Designing a nanobody against an XRE family transcriptional regulator

The target is an XRE family transcriptional regulator from Eubacteriales.

Target sequence: MIELGEKLKALRTENHLRQDQVARLVNVEKSSISMYETGMRQPSYTTLVRLADVFNVTTDYLLGRKNSSPLDLSGLTAAEAEMINQLVASMTDKNRKLEELKR

Starting nanobody, numbered sequentially along the chain: QVQLQESGGGLVQPGGSLRLSCAASGFTFSDANMRWYRQAPGEEREFVAFIFKSGSAPNYADSVKGRFTISRDNGKNTLYLQMNSLKPEDTAVYFCVANRRYRPNSWGQGTQVTVSS

Predicted structure:
């Protein structure tokens, strides 16, 4: 889970936070944050959720699942959600065609 | 367009109080975690206080704990920082910062707080 540690360090640095400040926000020892960032230890599921909440990301993002930032469409009308789905499909299809042209 | 407008800064004597406000627009305020940072001349930006989008679990830098109180009013799209027992060391530009999901942090222009006799 080196990827988790790298993401945590990037998020912390982008937010101008020291390791001890993140530790206080999620109620762990400073040394725990250092170990998470270097991959020497993995956070408990509870700590992982707290980290995600502090940085306003999902646990899937922290864990590197699917390399996507899921859109929250729950506040949209059905028509609006369909428009977003069509845009995503169009961009995805364009990217796929560009990959096919590579030899 | 995200806008964060701080107000309430000024000159105050040591031991005095100020209340900073940050009016937010251009995004769903209740979906963002909010923070206060400060920057004194010649120094790096310093974390001051954090509050979750729900309004729960405020957290503070050690240097301000017990003296400052962060709060938010999601009905008014406003973030607050109550600063009591101010010290000369609190002199800085104070920034309101919005952390929206999957967006870069948005920063206000800052408001100057000067603590001097």
């Amino acid at each position: 889970m080196i990827e988790l540690g790298e993401k945590l360090k990037a998020l912390r640095t982008e937010n101008h936070l020291r390791q001890d400040q993140v530790a206080r926000l999620v109620n762990v020892e400073k040394s725990s944050i250092s170990m998470y960032e270097t991959g020497m230890r993995q956070p408990s599921y509870t700590t992982l959720v707290r980290l995600a909440d502090v940085f306003n990301v999902t646990t899937d993002y922290l864990l590197g699942r699917k390399n996507s930032s899921p859109l929250d469409l729950s506040g949209l009308t059905a028509a609006e959600a369909e428009m977003i789905n069509q845009l995503v499909a169009s961009m995805t299809d364009k990217n796929r065609k560009l990959e096919e042209l590579k030899r | 367009q995200v806008q964060l407008q701080e107000s309430g800064g000024g000159l105050v004597q040591p031991g005095g109080s100020l209340r900073l406000s940050c009016a937010a627009s251009g995004f769903t305020f209740s979906d963002a975690n909010m923070r206060w940072y400060r920057q004194a001349p010649g120094e790096e930006r310093e974390f001051v206080a954090f509050i979750f989008k729900s309004g729960s679990a405020p957290n503070y830098a050690d240097s301000v704990k017990g003296r400052f109180t962060i709060s938010r009013d999601n009905g008014k799209n406003t973030l607050y920082l109550q600063m009591n027992s101010l010290k000369p060391e609190d002199t800085a530009v104070y920034f309101c910062v919005a952390n929206r999901r999957y967006r870069p942090n948005s920063w206000g222009q800052g408001t100057q707080v000067t603590v001097s006799s």

All structures and binding effects described here are computed predictions, and none has been measured.

Round 1. A57V/R103Q changes binder Ala57 in CDR2 and Arg103 in CDR3, neither of which has a lasting contact with the target. The prediction is about level with the starting design, which remains the working design. Neither new side chain engages the target. A few contacts shift elsewhere, with binder Pro58 replacing Asn59 against target Leu25, but to no evident net effect.

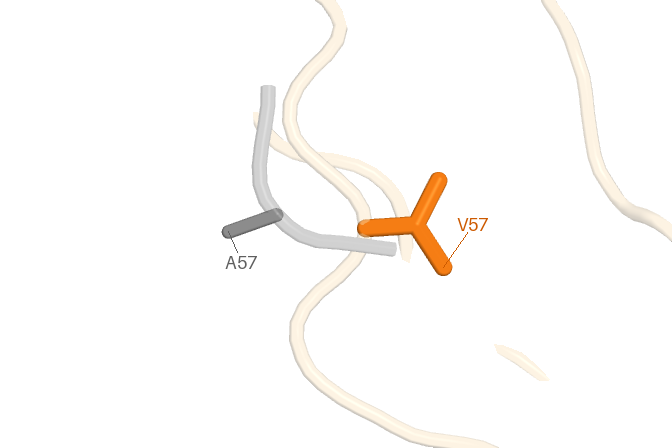
A57V is shown with the old side chain in gray and the new one in orange; target residues, blue in the close-ups, are too distant to appear here. Only one of the repeated predictions is pictured each time, with dashes for its possible hydrogen bonds; the text follows the consensus of the predictions, so the two can differ.

Round 2. S54D places a negative charge in CDR2, where binder Ser54 makes no consistent contact with the target. The edit is computed to be favorable and enters the working design. Asp54 has no regular partner either, so direct contacts do not explain the gain. Longer-range electrostatics or an effect on the loop's shape could be responsible.

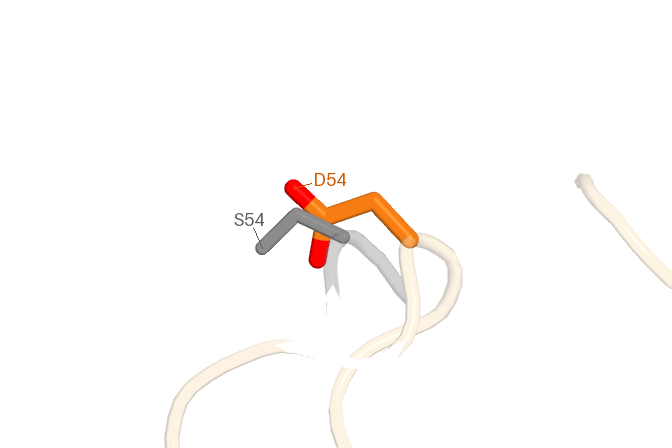
S54D is shown with no target residue near enough to be drawn.

Round 3. F52R replaces a CDR2 phenylalanine that rests against target Asp53 and Val54. The variant is a poorer predicted binder and is set aside. Arg52 only grazes Asp53 and loses Val54. A flat ring probably covers this piece of helix better than a flexible charged chain, even with an acidic residue nearby.

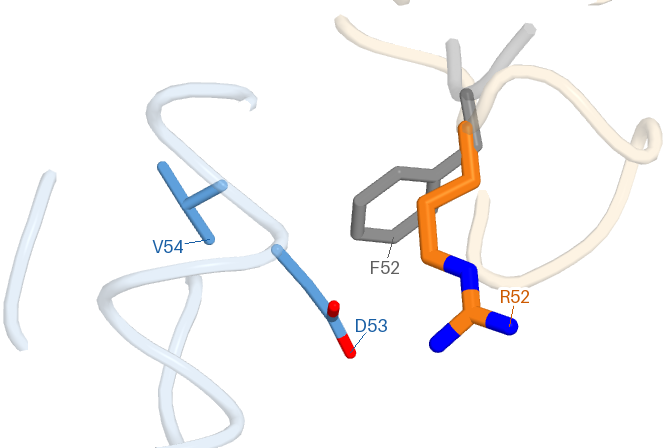
F52R is shown beside target Asp53 and Val54.

Round 4. N33L alters binder Asn33 in CDR1, which hydrogen-bonds to the backbone of target Asp53 and Val54. It comes out behind in the prediction, and Asn33 stays. Leu33 leans on target Asn56 instead, while binder Phe52 loses its contact with Val54. Leucine is close to asparagine in size, but its side chain cannot hydrogen-bond, which likely leaves the target backbone short of a partner.

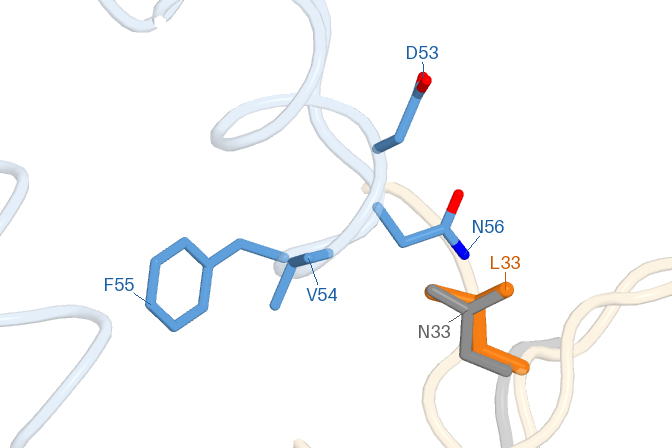
N33L is shown with target Asp53, Val54, Phe55 and Asn56.

Round 5. N33K/F52Y changes both the binder asparagine that bonds to the backbone of target Asp53 and Val54 and the ring that lies against those residues. The pair is computed to be strongly unfavorable and is dropped. No reliable binding arrangement emerges, so new contacts cannot be read. Lysine may be too long to replace the amide, but its effect cannot be separated from that of the tyrosine hydroxyl.

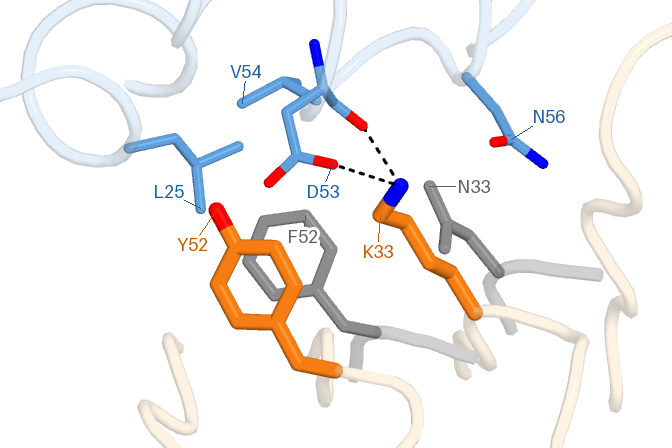
N33K/F52Y is shown with target Leu25, Asp53, Val54 and Asn56.

Round 6. A32R/Y102F enlarges Ala32 in CDR1, which brushes target Asn56, and removes the hydroxyl from Tyr102 in CDR3. That tyrosine hydrogen-bonds to target Thr58 and lies against Tyr61, Ser69 and Pro70. The variant falls far behind in the prediction and is discarded. Its placement on the target is uncertain. Crowding by arginine, loss of the hydrogen bond, or both could be the cause.

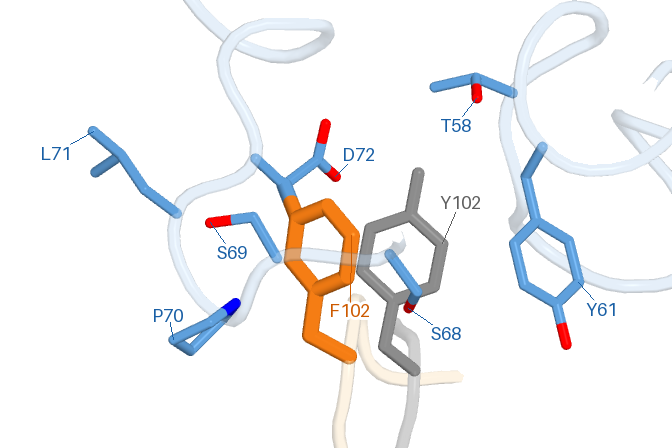
Y102F is shown with target Thr58, Tyr61 and the stretch from Ser68 to Asp72.

Round 7. N33R puts arginine in place of the CDR1 asparagine bonded to the backbone of target Asp53 and Val54. The result is a much poorer predicted binder, leaving the working design unchanged. The complex cannot be modelled with confidence. A long, charged side chain probably does not fit where a short amide meets the backbone.

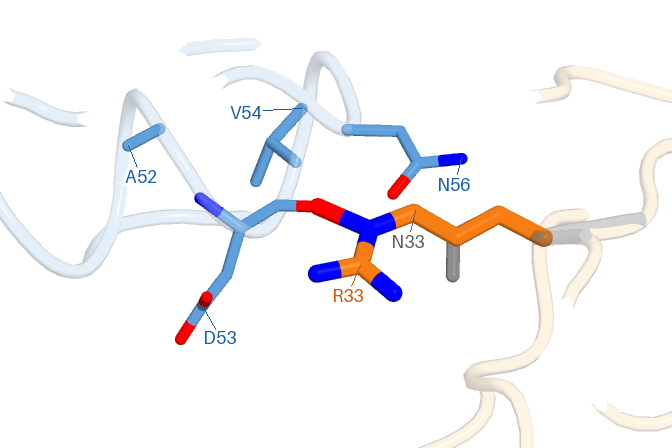
N33R is shown with target Ala52, Asp53, Val54 and Asn56.

Round 8. R103S/N105L edits CDR3, where binder Arg103 has no stable target contact and Asn105 hydrogen-bonds to target Asn15. The pair comes out far ahead in the prediction and joins S54D in the working design. Ser103 remains free of the target, Leu105 nestles against Asn15, and binder Tyr102 gains a backbone-to-backbone hydrogen bond with target Asn56. Nonpolar packing may be worth more here than a hydrogen bond that competes with water, and the loop may also sit better. Neither edit is tested alone, so the credit belongs to the pair.

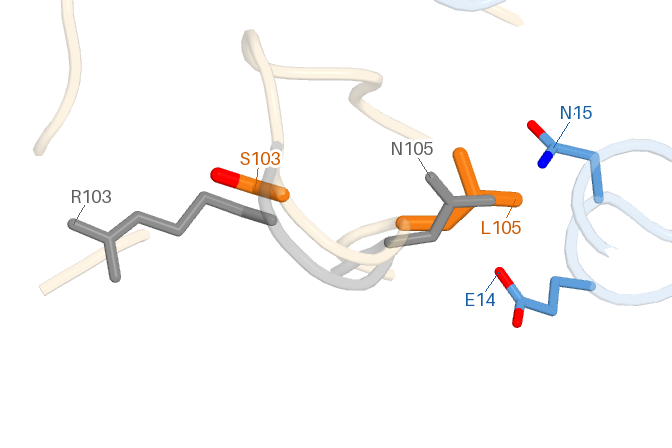
R103S/N105L is shown with target Glu14 and Asn15.

Round 9. N99L changes Asn99 in CDR3, whose backbone hydrogen-bonds to target Asn56. It is computed to be highly unfavorable and is not kept. Leu99 preserves that bond and presses against target Phe55 and Asn56, but binder Arg45 and Arg101 lose their packing with target His16 and Asn56, respectively. The nonpolar side chain seems to fit awkwardly, gaining local contact while disturbing the wider interface.

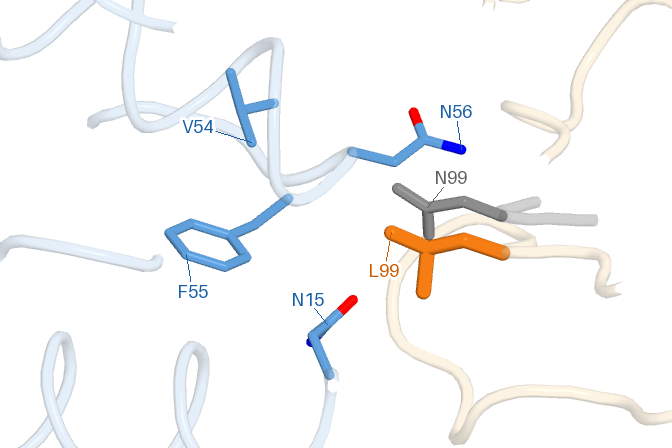
N99L is shown with target Asn15, Val54, Phe55 and Asn56.

Round 10. R35Q/R100S removes arginines from CDR1 and CDR3. Binder Arg35 lies along target Asn15 and hydrogen-bonds to it and to the backbone of target Val54, whereas Arg100 only skims target Asn56. Predicted binding is much poorer, so both arginines stay. Gln35 makes just a glancing contact with target Leu17, Ser100 still skims Asn56, and binder Arg45 lets go of target His16. Loss of the Arg35 network is the likelier cause, although the paired edit cannot establish this.

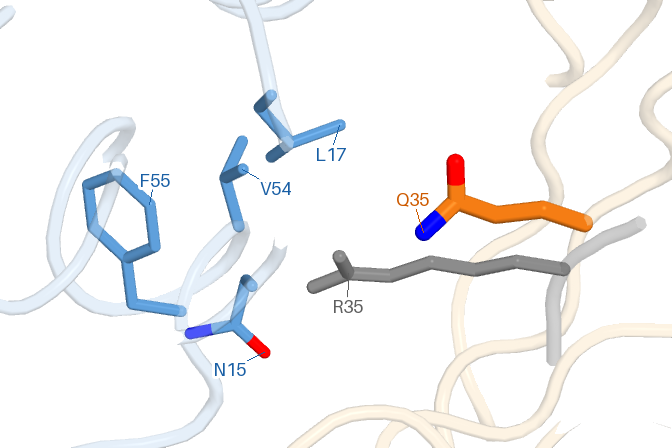
R35Q is shown with target Asn15, Leu17, Val54 and Phe55.

Round 11. D31E lengthens Asp31 in CDR1, which hydrogen-bonds through its backbone to target Asn56. The prediction is essentially unchanged, and the working design keeps aspartate. Glu31 makes the same bond, and this reliance on the backbone probably explains the tolerance. Binder Arg45 again loses its packing with target His16, suggesting that this contact matters little by itself.

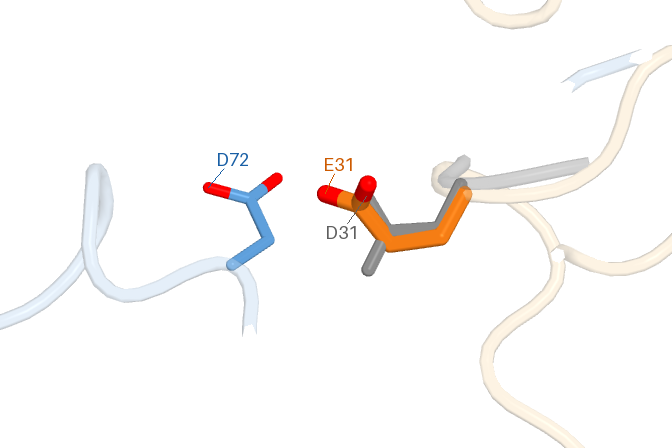
D31E is shown with target Asp72.

Round 12. R101K exchanges one positive side chain for another in CDR3, where Arg101 touches target Asn56 and forms a salt bridge with target Asp72. The variant comes out about even in the prediction and is not adopted. Lys101 reproduces these contacts, so either long, positive side chain appears to serve.

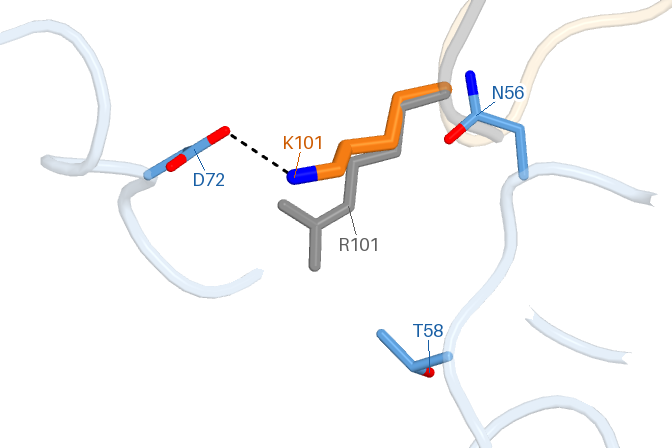
R101K is shown with target Asn56, Thr58 and Asp72.

Round 13. N33I introduces a branched, nonpolar side chain where binder Asn33 bonds to the backbone of target Asp53 and Val54. The prediction puts it far behind, and it is rejected. Ile33 rests on target Asn56 without those bonds. Binder Asp31 also loses its backbone bond to Asn56, and Arg45 its contact with target His16. As with leucine, packing seems a poor substitute for the amide's hydrogen bonds.

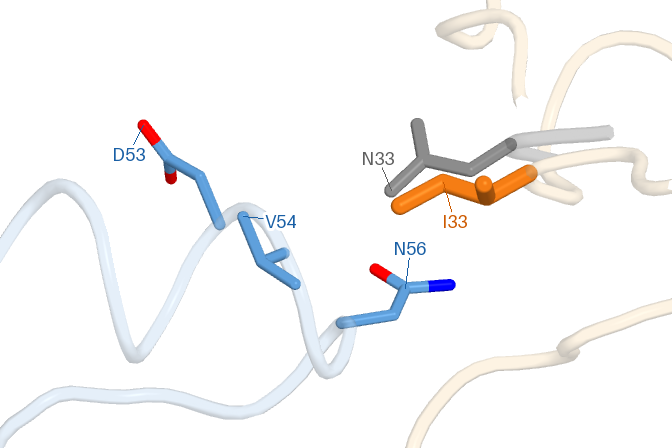
N33I is shown with target Asp53, Val54 and Asn56.

Round 14. Y102M replaces the CDR3 tyrosine, which now lies against target Val57, Thr58, Ser69 and Pro70, hydrogen-bonds to Thr58, and pairs its backbone with that of target Asn56. This gives a better predicted binder, which becomes the working design. Met102 keeps the backbone pairing and most of the packing, adding target Tyr61 while giving up Pro70 and the bond to Thr58. Binder Asn99 gains a hydrogen bond to the backbone of target Phe55. Binder Arg101 leaves Asn56, lies against target Asp72 and bonds to the backbone of Pro70. Flexible methionine may follow this surface more closely and let its neighbors settle.

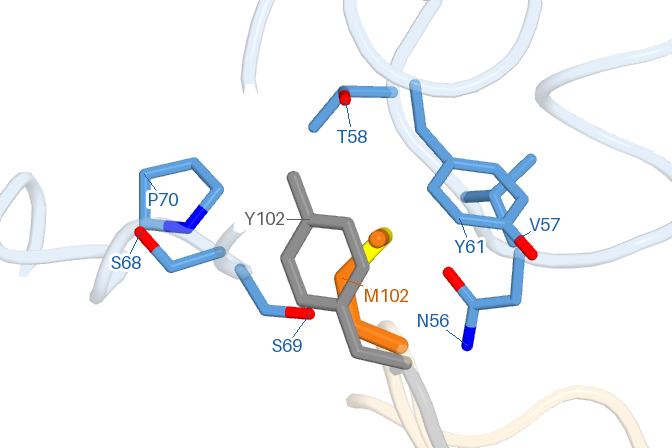
Y102M is shown with target Asn56 to Thr58, Tyr61 and Ser68 to Pro70.

Round 15. N99H puts a ring in place of binder Asn99, which now bonds to the backbone of target Phe55 and, through its own backbone, to target Asn56. The edit is computed to be unfavorable by a wide margin and is dropped. His99 retains these bonds, contacts Phe55 and adds a hydrogen bond to target Asn15, while binder Arg101 loses its packing with target Asp72. The contacts hardly explain so large a loss, though the ring may be too bulky for the site.

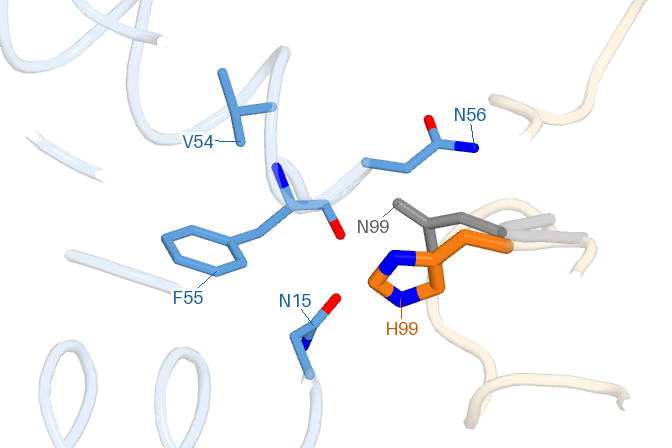
N99H is shown with target Asn15, Val54, Phe55 and Asn56.

Round 16. N33I is applied to the design carrying Met102, again replacing the amide that bonds to the backbone of target Asp53 and Val54. It comes out behind in the prediction, so Asn33 remains. Ile33 touches target Val54 and Asn56, and binder Arg101 no longer lies against target Asp72. The penalty is smaller than in round 13, but packing apparently still cannot repay the missing hydrogen bonds.

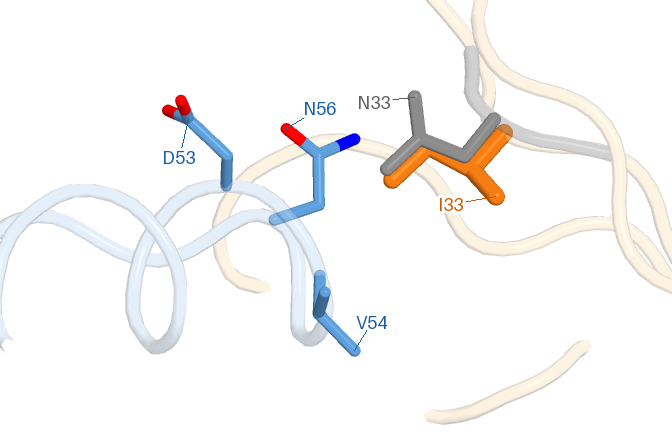
N33I is shown beside target Asp53, Val54 and Asn56.

Round 17. R100Y puts an aromatic ring in place of Arg100 in CDR3, which has only a faint contact with target Asn56. The variant is a poorer predicted binder and is not carried forward. Tyr100 touches Asn56 just as lightly. However, binder Asn99 loses its bond to the backbone of target Phe55, and Arg101 loses its bond to target Pro70 and its packing with Asp72. Position 100 may therefore act indirectly, through the shape of the loop.

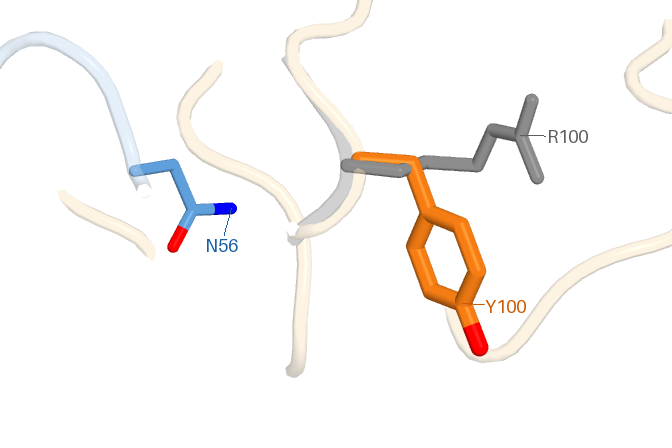
R100Y is shown with target Asn56.

Round 18. N99I substitutes isoleucine for the CDR3 asparagine that bonds to target Phe55 and Asn56. The computed effect is strongly unfavorable, and the working design stands. Ile99 keeps the backbone bond to Asn56 but loses the side-chain bond to the Phe55 backbone, and binder Lys53 loses a hydrogen bond to Asn56. Together with leucine and histidine, this suggests that the site needs a side chain both compact and polar.

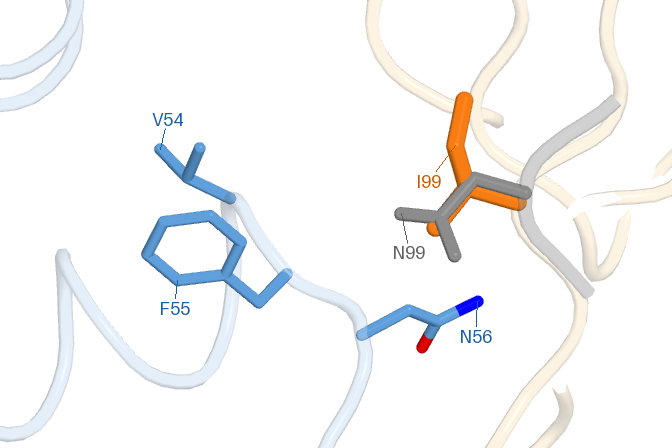
N99I is shown with target Val54, Phe55 and Asn56.

The best design is the one from round 14, carrying S54D/Y102M/R103S/N105L. It is a far better predicted binder than the starting nanobody, and its interface is modelled with confidence.

Final sequence: QVQLQESGGGLVQPGGSLRLSCAASGFTFSDANMRWYRQAPGEEREFVAFIFKDGSAPNYADSVKGRFTISRDNGKNTLYLQMNSLKPEDTAVYFCVANRRMSPLSWGQGTQVTVSS

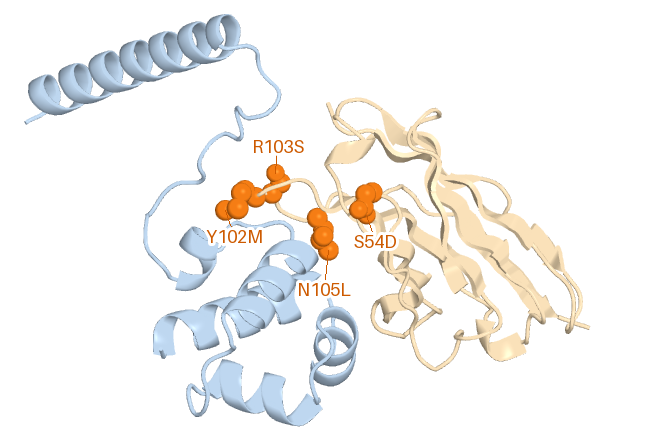
The final complex is shown with the target in pale blue, the binder in pale orange, and side chains that differ from the start as orange spheres.

The predictions favor a binder that meets target Asp53 through Asn56 with closely fitted hydrogen bonds, many of them to the target's backbone. That means asparagine at binder positions 33 and 99, and probably arginine at 35 to bridge target Asn15 and Val54.

Around this polar center they favor nonpolar packing: phenylalanine at binder position 52 against target Asp53 and Val54, methionine at 102 against target Val57, Thr58, Tyr61 and Ser69, and leucine at 105, introduced with serine at 103, against target Asn15. Binder Tyr37, Phe47, Phe50, Asn59 and Trp107 extend the modelled interface over parts of the target from Asn15 to Leu25, and binder Asp62 pairs with target Arg24, though none of these is varied. Aspartate is preferred to serine at binder position 54 despite having no direct partner, while position 31 accepts either acidic residue and 101 either arginine or lysine.

The predictions argue against nonpolar or larger side chains at binder positions 33 and 99, even when these add contacts. They also disfavor arginine at 52 and tyrosine at 100.